# Reading a Helical Binder Against a FAS1 Domain

The target is a FAS1 domain-containing protein from Rotaria. Its site poses a mixed chemical problem: a greasy surface made by helices, bordered by loops and charged side chains. A binder has to bury oily side chains there without leaving polar groups unsatisfied or setting like charges against each other. The binder here is a minibinder of 69 residues, built from three helices.

Every structure and every outcome below is a computed prediction, not a laboratory result, and whether any of these designs really binds is unknown.

Target sequence: MHFIAVLILAALTLLHQASSSTDQLPSVIQLINKDERFTILALALQAIGVTEADDIEGPYTLFAPNDAAFNAVPRDVVEHLSDPKNVAELGELIAYHVIPEKAITAAQIQAMSLPTQLKTLTDASVTVSKDNNRIKVNDATVIASDIIAKNGIIHVIDKVLLPKAKSD

Starting binder sequence: MKELTGKQILALFIAARAFLEYESNKYGGMSLEEVLEAVLEEVETIIEDKEDFEEIKEIIIEEAKEYAQ

This is the structural model for those sequences.
């Protein structure tokens, strides 16, 4: 009995030490692949050929739509993006959810002069703003923030970010 | 036209991933028909509503035909 307790305490000590070092954390892609909130996003990443071995070194920020967020996407858009012939457009959409070269915390976003624009991996920008003490990215709301990964930070959003073909 | 349910959307991405992996030869030796059958079996376990399943099945089959040509 006491042997098992010693093993549990040793494992907790190792886990505590690992959580103080970002090299011990799962990567962004590993976290997305194992989290039940992101089954559609995980499939989309796999479809465009993003694997745990081919993840971006980082640092980066991912605005990750959960499965419910896809319910607001118009049907014709979902059918288009999920058609295997359109994998390049699916890849461009996913890249629009990524802020490169920066792992930006929710506190860092709230300390910015809002609203402001952040450049995504696509050369297009998203607008970050604040509404009722919640962070917004375009028209999406961050519903869970600061999921720390080895190579970045994940913020969960309630809508898929859809780039416009051109501005009005 | 009726909007897709969340489970129907999930099914479309299950199929998309499977057909792209088939195209990249990742399944090694499986026919398109075998991949399609596996996809439809998985989707049927996810979508309980029979009309919703039949609707998404028609879309997935149509997408699969593009790999047979």
């Amino acid at each position: 009995m006491h042997f098992i307790a010693v093993l549990i305490l040793a494992a907790l000590t190792l886990l505590h030490q690992a959580s103080s070092s970002t090299d011990q954390l799962p990567s962004v892609i590993q976290l997305i692949n194992k989290d039940e909130r992101f089954t559609i996003l995980a499939l989309a990443l796999q479809a465009i050929g993003v694997t745990e071995a081919d993840d971006i070194e980082g640092p980066y920020t991912l605005f990750a739509p959960n499965d419910a967020a896809f319910n607001a996407v118009p049907r014709d858009v979902v059918e288009h993006l999920s058609d295997p012939k359109n994998v390049a457009e699916l890849g461009e959409l996913i890249a629009y959810h990524v802020i490169p070269e920066k792992a930006i915390t929710a506190a860092q976003i709230q300390a910015m002069s809002l609203p402001t624009q952040l450049k995504t991996l696509t050369d297009a920008s998203v607008t970050v703003s604040k509404d009722n003490n919640r962070i917004k990215v375009n028209d999406a709301t961050v519903i869970a923030s600061d999921i720390i990964a080895k190579n970045g930070i994940i913020h969960v959003i309630d809508k898929v970010l859809l780039p416009k073909a051109k501005s009005d | 036209m009726k909007e897709l349910t969340g489970k129907q959307i999930l099914a479309l991405f299950i199929a998309a991933r499977a057909f792209l992996e088939y195209e990249s030869n990742k399944y090694g030796g499986m026919s398109l028909e075998e991949v399609l059958e596996a996809v439809l079996e998985e989707v049927e376990t996810i979508i309980e509503d029979k009309e919703d399943f039949e609707e998404i099945k028609e879309i997935i089959i149509e997408e699969a035909k593009e790999y047979a040509q």

In the starting model, binder helix 1 does most of the work. Its Ile9, Leu10, Phe13, Ile14 and Leu20 lie against target residues such as Ile40, Leu43, Phe70, Val78 and Val87. The binder's N-terminal loop sits by target Arg75, while its helix 3 lies near target Pro84, Asp83 and Lys85. This design is the first template. Each trial changes the current template, and only a design that ranks better replaces it.

## Trial 1: Positions 3, 16 and 17

What follows from changing glutamate 3 to methionine in the N-terminal loop, with alanine 16 to glutamate and arginine 17 to methionine in helix 1?

Result: The set ranks far worse than the template and is predicted to be damaging. The model no longer places the binder dependably, so no new contacts can be read. In the template, Arg17 lies along target Leu43, Gln46 and Ala47 and hydrogen-bonds to Gln46, a bond methionine cannot be expected to replace. Ala16 rests on Ser82, and Glu3 only grazes Arg75. The template stays.

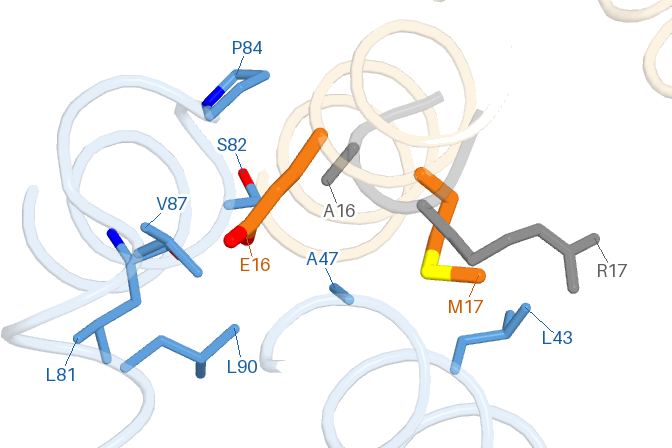
Arginine 17 to methionine and alanine 16 to glutamate, laid onto the template's pose near target Leu43, Ala47, Ser82 and Pro84, with the old side chains gray, the new ones orange and the target's residues blue. Only one of the repeated predictions is pictured each time, with dashes for its possible hydrogen bonds; the text counts only contacts that most of the models share.

## Trial 2: Positions 6, 55 and 63

How does the template respond to glycine 6 to phenylalanine in helix 1, with glutamate 55 to leucine and glutamate 63 to tyrosine in helix 3?

Result: Predicted to be damaging, the combination ranks far worse, and its binding pose is lost. Glu55 had formed a salt bridge with target Arg75, which uncharged leucine cannot make. Glu63 had sat near Asp83, an unfavorable pairing of like charges, yet removing it brings no visible rescue. Gly6 had made only slight contact with Ile40 and Asn71. The three effects cannot be separated, and the template is unchanged.

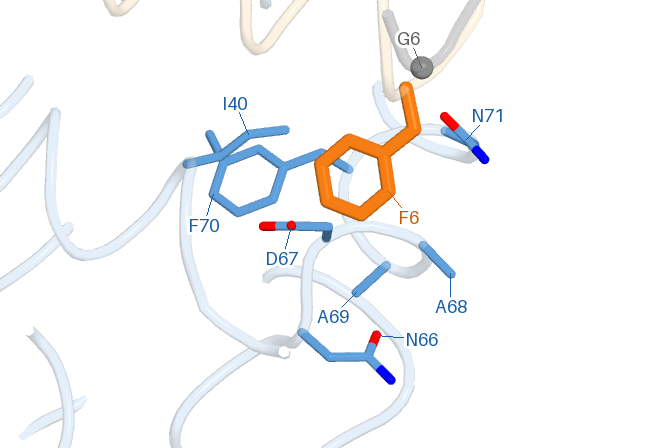
Glycine 6 to phenylalanine, laid onto the template's pose beside target Ile40, Asp67, Phe70 and Asn71.

## Trial 3: Positions 4 and 67

What is the effect of leucine 4 to lysine in the N-terminal loop and tyrosine 67 to aspartate in helix 3?

Result: Both together are predicted to be damaging, ranking far below the template, with no trustworthy placement. Leu4 had lain against target Arg75, so a lysine there probably brings two positive charges together. Tyr67 had covered Pro84, a contact for which small, charged aspartate is poorly suited. The earlier template carries on.

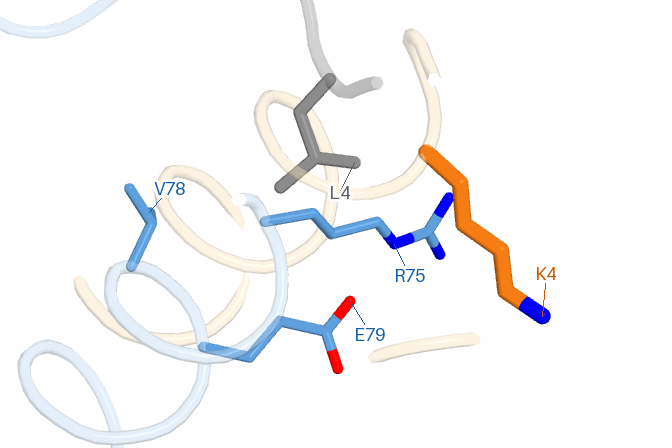
Leucine 4 to lysine, laid onto the template's pose near target Arg75, Val78 and Glu79.

## Trial 4: Positions 9, 19 and 47

Helix 1 takes isoleucine 9 to phenylalanine and phenylalanine 19 to leucine, and a loop takes isoleucine 47 to proline. How does this variant fare?

Result: It ranks far worse than the template, a damaging prediction, and the pose becomes unreliable. Ile9 had filled a space among target Ile40, Phe70 and Val78, and Phe19 had lain on Pro84. Both replacements remain oily, so size or shape may matter as well as greasiness. Ile47 had no steady target contact, though proline could disturb the binder's own fold. The template is kept.

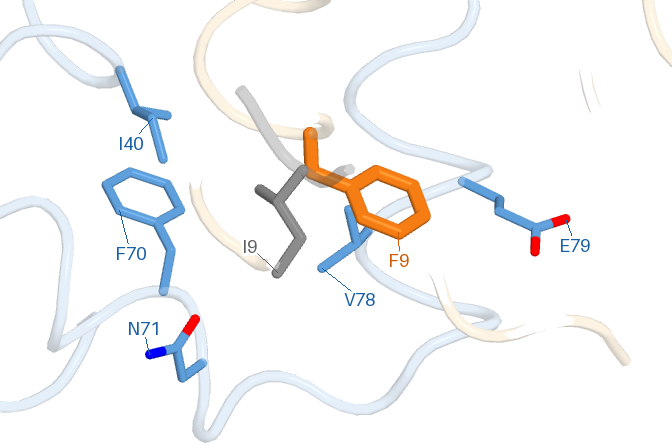
Isoleucine 9 to phenylalanine, laid onto the template's pose near target Ile40, Phe70, Asn71 and Val78.

## Trial 5: Positions 3, 14 and 59

Suppose glutamate 3 in the loop becomes arginine, isoleucine 14 in helix 1 becomes valine, and isoleucine 59 in helix 3 becomes serine. What happens?

Result: The variant is predicted to be damaging and ranks far worse, again without a dependable pose. Changing Glu3 to arginine puts a positive charge near target Arg75, where repulsion is likely. Ile14 had touched Leu43, and valine offers less bulk for that contact. Ile59 had only brushed Arg75 and Glu79. None can be singled out, so the template remains in place.

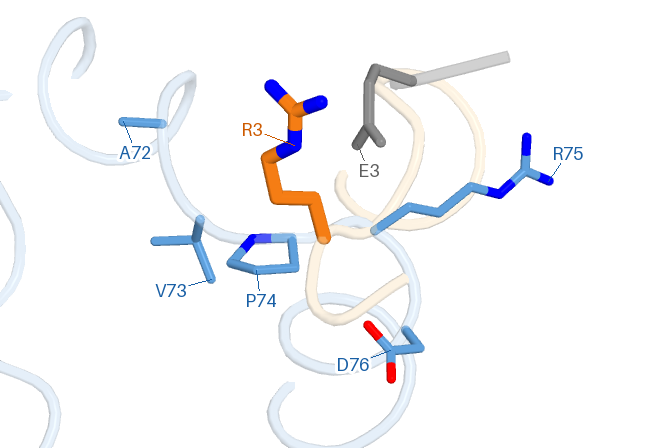
Glutamate 3 to arginine, laid onto the template's pose near target Pro74, Arg75 and Asp76.

## Trial 6: Positions 9 and 12

Can helix 1 accept isoleucine 9 to asparagine together with leucine 12 to valine?

Result: The prediction is damaging: the pair ranks far worse, and the binder loses its defined seat. Ile9 had been buried against target Ile40, Phe70 and Val78, and polar asparagine is a poor match for that oily group. Leu12 had made only light contact with Val78, Glu79 and Ser82, so its share is harder to judge. Nothing is carried forward.

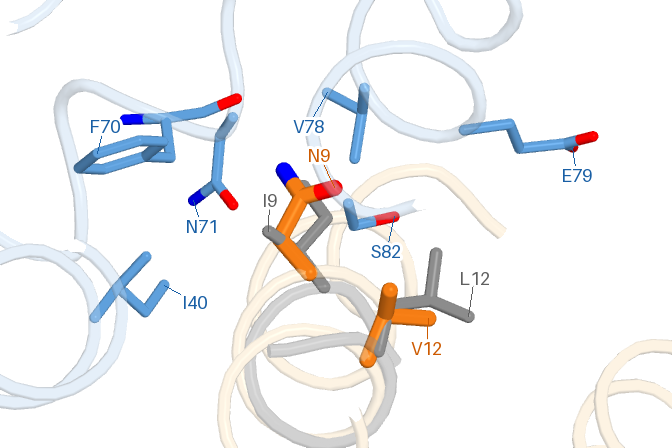
Isoleucine 9 to asparagine and leucine 12 to valine, laid onto the template's pose near target Ile40, Phe70, Val78 and Ser82.

## Trial 7: Positions 10, 17 and 55

What do leucine 10 to asparagine and arginine 17 to lysine, both in helix 1, do alongside glutamate 55 to isoleucine in helix 3?

Result: Together they rank far worse and are predicted to be damaging, with no stable arrangement to inspect. Leu10 had rested on target Thr39 and Ile40, Arg17 had bonded to Gln46, and Glu55 had paired with Arg75. Lysine keeps the positive charge at 17, so charge alone evidently does not secure the design. The template does not move.

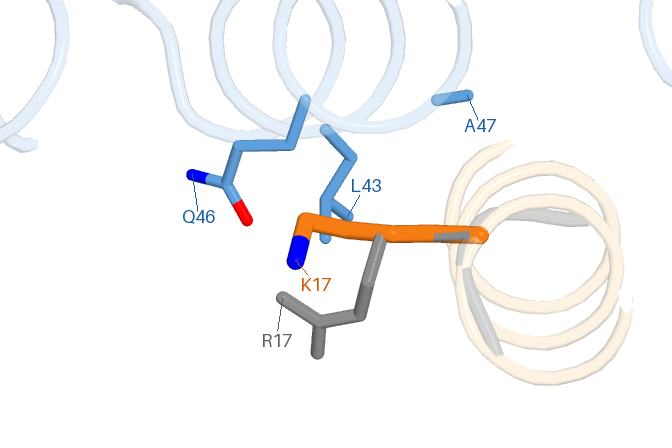
Arginine 17 to lysine, laid onto the template's pose near target Leu43, Gln46 and Ala47.

## Trial 8: Positions 2 and 66

What comes of lysine 2 to glutamine in the N-terminal loop and glutamate 66 to lysine in helix 3?

Result: This variant falls far below the template; the changes are predicted to be damaging and the pose dissolves. Glu66 had bridged to target Lys85 while also sitting near Asp83. Lysine would swap that attraction to Lys85 for repulsion, though it should suit Asp83 better. Lys2 had bonded to Arg75 through its backbone, which a side-chain change need not remove. The template stands.

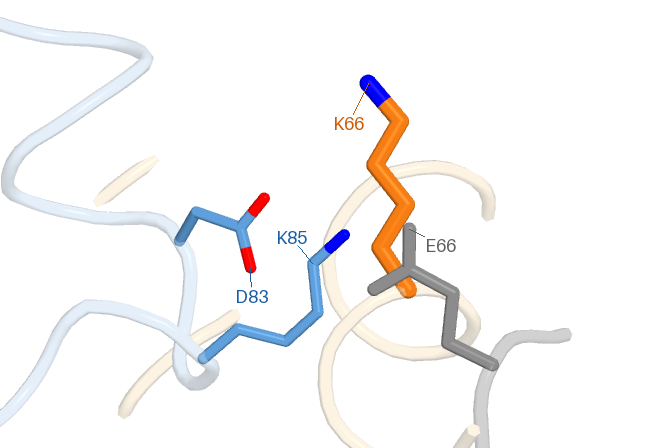
Glutamate 66 to lysine, laid onto the template's pose near target Asp83 and Lys85.

## Trial 9: Positions 1 and 19

Does the template withstand methionine 1 to glutamine in the loop and phenylalanine 19 to histidine in helix 1?

Result: No; the pair is predicted to be damaging and ranks far worse, with no interface the model can commit to. Met1 had lain against target Arg75 and Phe19 against Pro84. Both replacements are more polar, which probably weakens these contacts. The next trial starts from the same template.

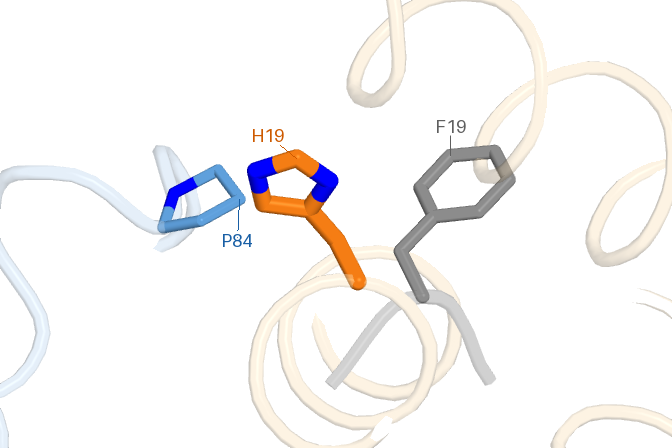
Phenylalanine 19 to histidine near target Pro84.

## Trial 10: Positions 4, 14 and 59

How do leucine 4 to glutamine in the loop, isoleucine 14 to methionine in helix 1 and isoleucine 59 to glutamate in helix 3 behave together?

Result: They rank far worse, a prediction of damage, and no firm pose survives. Leu4 had covered part of target Arg75, and Ile14 had met Leu43. Glutamine is less oily than leucine, while methionine keeps an oily character but changes the shape. Glu59 might have attracted Arg75, but would also sit near Glu79. The contacts do not assign blame, and the template holds.

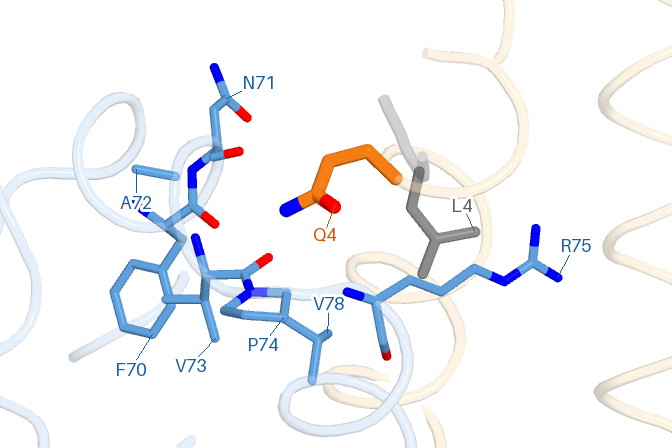
Leucine 4 to glutamine, laid onto the template's pose near target Phe70, Asn71, Arg75 and Val78.

## Trial 11: Positions 2 and 20

What follows from lysine 2 to leucine in the loop and leucine 20 to valine in helix 1?

Result: The variant is predicted to be damaging, ranks far worse and has no settled pose. Leu20 had reached target Ala47, Pro84 and Val87; valine is smaller and may fill that space less well. Lys2 had contributed a backbone hydrogen bond to Arg75. The size of the drop is not explained by these contacts alone. The template persists.

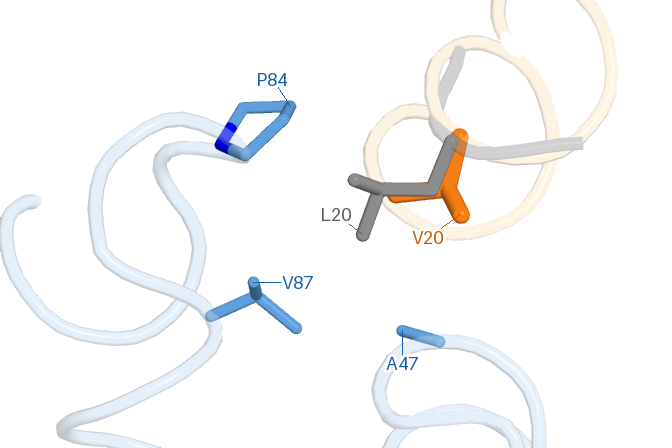
Leucine 20 to valine near target Ala47, Pro84 and Val87.

## Trial 12: Positions 6 and 10

Helix 1 now takes glycine 6 to asparagine and leucine 10 to alanine. What is the effect?

Result: The pair ranks better than the template, is predicted to be advantageous, and becomes the new template. Asn6 hydrogen-bonds to target Asn71 and lies against Ile40 and Asp67, where Gly6 had made little contact. Ala10 gives up the contact with Thr39 and only skims Ile40 and Leu43. Elsewhere, contacts from Ala16 to Ser82 and Arg17 to Leu43 weaken, and Glu66 loses its bridge to Lys85. The new polar contacts at 6 probably help, but the changes were not separated.

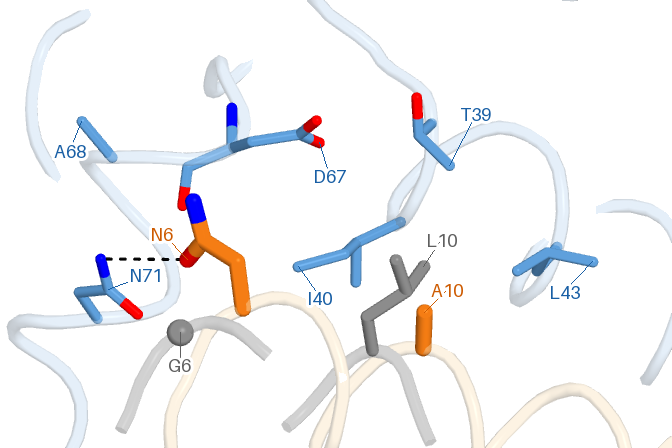
Glycine 6 to asparagine and leucine 10 to alanine near target Thr39, Ile40, Asp67 and Asn71.

## Trial 13: Positions 16 and 67

What happens on changing alanine 16 to glutamine in helix 1 and tyrosine 67 to phenylalanine in helix 3?

Result: Predicted to be advantageous, this design ranks better and takes over as the template. The Gln16 side chain hydrogen-bonds to the backbone of target Leu81, Ser82 and Asp83, where Ala16 had barely reached. Phe67 loses the earlier contact with Pro84. The whole pose shifts: Leu4 gains a backbone hydrogen bond to Asn71 and a contact with Val78, Val43 meets Leu43, and Glu55 loses its bridge to Arg75. Gln16 is the likelier source of the gain, though the pair was tried only together.

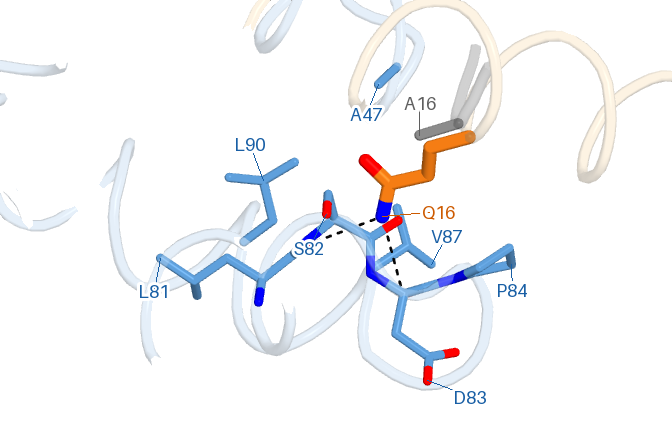
Alanine 16 to glutamine near target Leu81, Ser82, Asp83 and Pro84.

## Trial 14: Positions 10 and 12

Would alanine 10 to leucine and leucine 12 to lysine, both in helix 1, suit the current template?

Result: They are predicted to be damaging and rank far worse, leaving the placement undefined. Ala10 had made only faint contact with target Leu43, so a larger side chain may no longer fit the shifted pose. Leu12 had lightly touched Val78, Glu79 and Ser82; lysine could favor Glu79 but not oily Val78. Which change matters more is unknown. The template is retained.

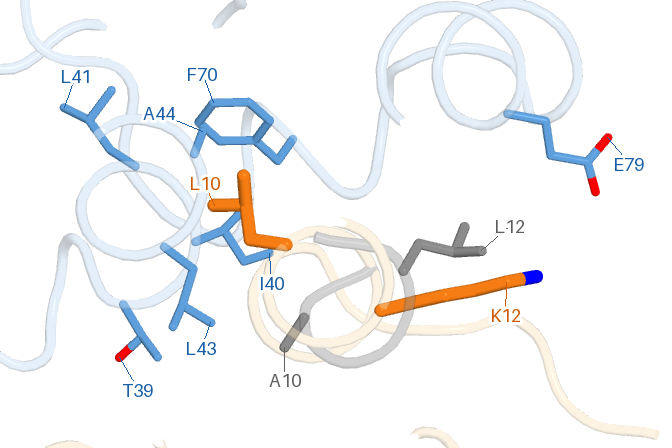
Alanine 10 to leucine and leucine 12 to lysine, laid onto the template's pose near target Thr39, Ile40, Leu43 and Glu79.

## Trial 15: Positions 6 and 13

What do asparagine 6 to histidine and phenylalanine 13 to asparagine do in helix 1?

Result: The design ranks far worse, and the changes are predicted to be damaging; the model finds no convincing pose. Phe13 had been surrounded by target Ile40, Leu43, Ala44, Ser82 and Leu90, a largely oily setting that polar asparagine probably suits badly. Asn6 had supplied the hydrogen bond to Asn71. The template continues.

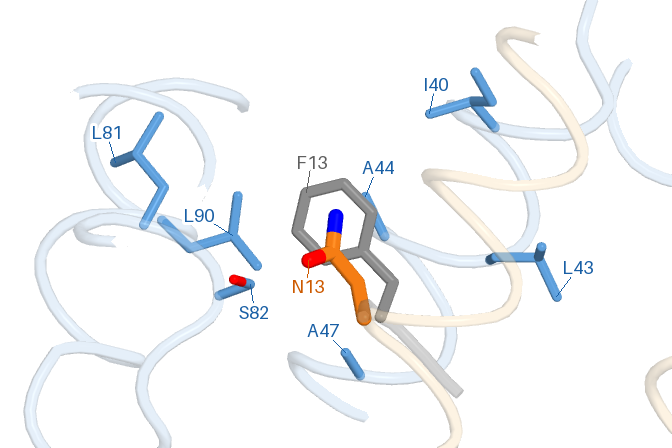
Phenylalanine 13 to asparagine, laid onto the template's pose near target Ile40, Leu43, Ala44 and Leu90.

## Trial 16: Positions 6 and 43

How does the template take asparagine 6 to leucine in helix 1 and valine 43 to phenylalanine in helix 2?

Result: Poorly: the pair ranks far worse and is predicted to be damaging, although a pose can still be read. Leu6 keeps contact with target Ile40, Asp67 and Asn71 but loses the hydrogen bond to Asn71. Phe43 stays on Leu43 and adds Gln46. Meanwhile Leu4's backbone bond to Asn71, Ile9's contact with Phe70 and Arg17's bond to Gln46 all disappear. Extra oily surface apparently does not repay these losses. The template is not replaced.

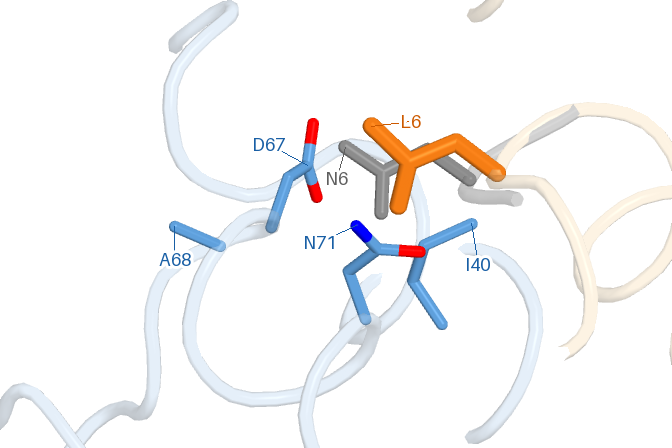
Asparagine 6 to leucine near target Ile40, Asp67, Ala68 and Asn71.

## Trial 17: Positions 2, 6 and 14

What results from lysine 2 to tyrosine in the loop, with asparagine 6 to tryptophan and isoleucine 14 to glutamate in helix 1?

Result: A far worse rank and a prediction of damage, with the binding pose gone. Ile14 had lain on target Leu43, an oily partner that gives a charged glutamate little to pair with. Tryptophan also replaces the compact, polar Asn6 that had bonded to Asn71. Lys2 had barely met Arg75. The template is untouched.

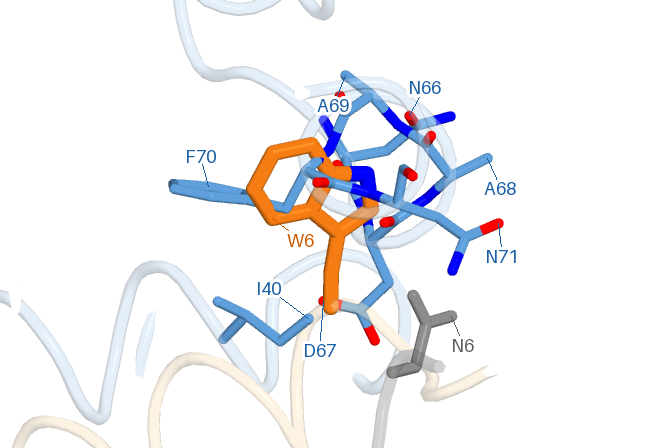
Asparagine 6 to tryptophan, laid onto the template's pose near target Ile40, Asp67, Phe70 and Asn71.

## Trial 18: Positions 44, 48 and 60

What is the effect of glutamate 44 to lysine in helix 2, glutamate 48 to lysine in a loop and isoleucine 60 to threonine in helix 3?

Result: This set ranks far better than the template, is predicted to be advantageous, and is carried forward. The Lys48 side chain hydrogen-bonds to the backbone of target Lys34, which Glu48 had scarcely met. Positions 44 and 60 have no steady target contact before or after. Elsewhere, Ile46 gains Leu43, and Phe67 regains Pro84. The new bond may contribute, but the contacts do not fully explain so large a gain or divide it among the changes.

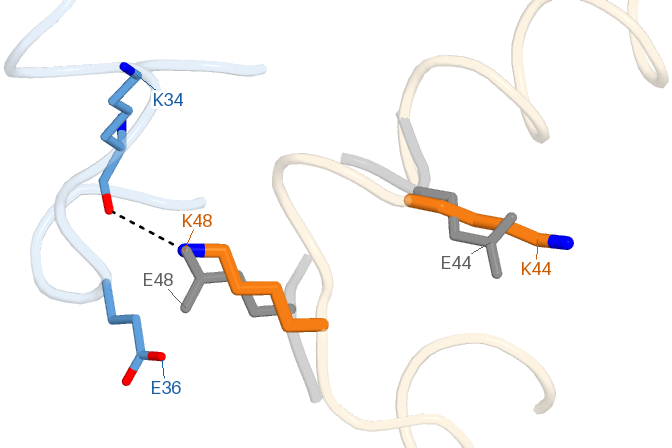
Glutamate 48 to lysine and glutamate 44 to lysine near target Lys34 and Glu36.

## Trial 19: Positions 9 and 13

What do isoleucine 9 to serine and phenylalanine 13 to tyrosine do in helix 1?

Result: The pair ranks worse than the template and is predicted to be damaging, though the binder stays in place. Ser9 only skims target Ile40 and Val78 and loses Phe70. Tyr13 keeps every contact of Phe13 and adds Val78. Leu4 also loses its backbone bond to Asn71. The small, polar serine is the more likely weakness, but the two were not tested apart.

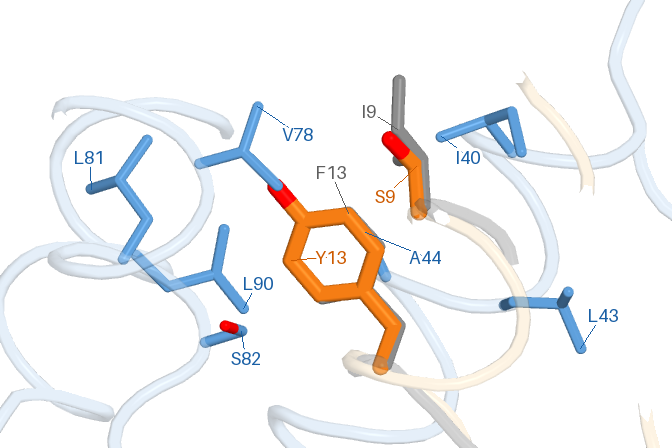
Phenylalanine 13 to tyrosine and isoleucine 9 to serine near target Ile40, Leu43, Val78 and Leu90.

## The Best Design and What the Target Wants

The best design is the one from trial 18. It is predicted to rank far better than the starting binder, with a confidently modelled interface.

Final binder sequence: MKELTNKQIAALFIAQRAFLEYESNKYGGMSLEEVLEAVLEEVKTIIKDKEDFEEIKEITIEEAKEFAQ

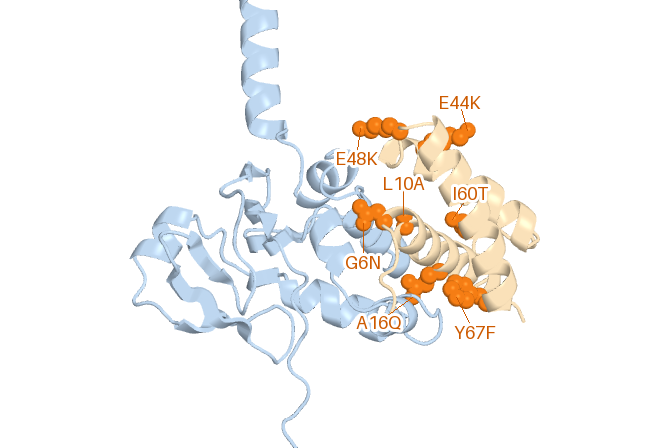
The whole final complex, with the target pale blue, the binder pale orange and the side chains that differ from the start shown as orange spheres.

The predictions favor an oily core on binder helix 1. Ile9 and Phe13 meet target Ile40, Leu43, Phe70, Val78 and Leu90, while Ile14 meets Leu43, and Phe19 and Leu20 cover the region around Pro84 and Val87. Every variant changing these positions ranks worse, including some with oily replacements, but always alongside other changes. Keeping these residues is therefore the safer reading, not a proven rule for each one.

Around that core, the predictions favor side chains that can form hydrogen bonds. Asparagine at 6 reaches target Asn71; phenylalanine, histidine, leucine and tryptophan there all appear in variants that rank far worse. Glutamine at 16 reaches the backbone near Ser82, whereas glutamate at 16 appears in a losing set, perhaps because its charge sits poorly near Asp83. Arg17 is best kept, since sets with lysine or methionine fail. Lysine at 48 belongs to the largest single gain, with its own share unresolved.

At position 4, leucine is favored near Arg75 and Val78; lysine and glutamine both occur in losing sets. At position 10, alanine is carried in the best design, while asparagine and a return to leucine appear in losing ones. At position 67, phenylalanine is accepted and aspartate is not, again in company. The salt bridges from Glu55 and Glu66 look dispensable, because designs improve even as those bridges vanish.

What to avoid, then, is polar or charged side chains against the oily core, added positive charge beside Arg75, and bulk at position 6 that gives up the bond to Asn71.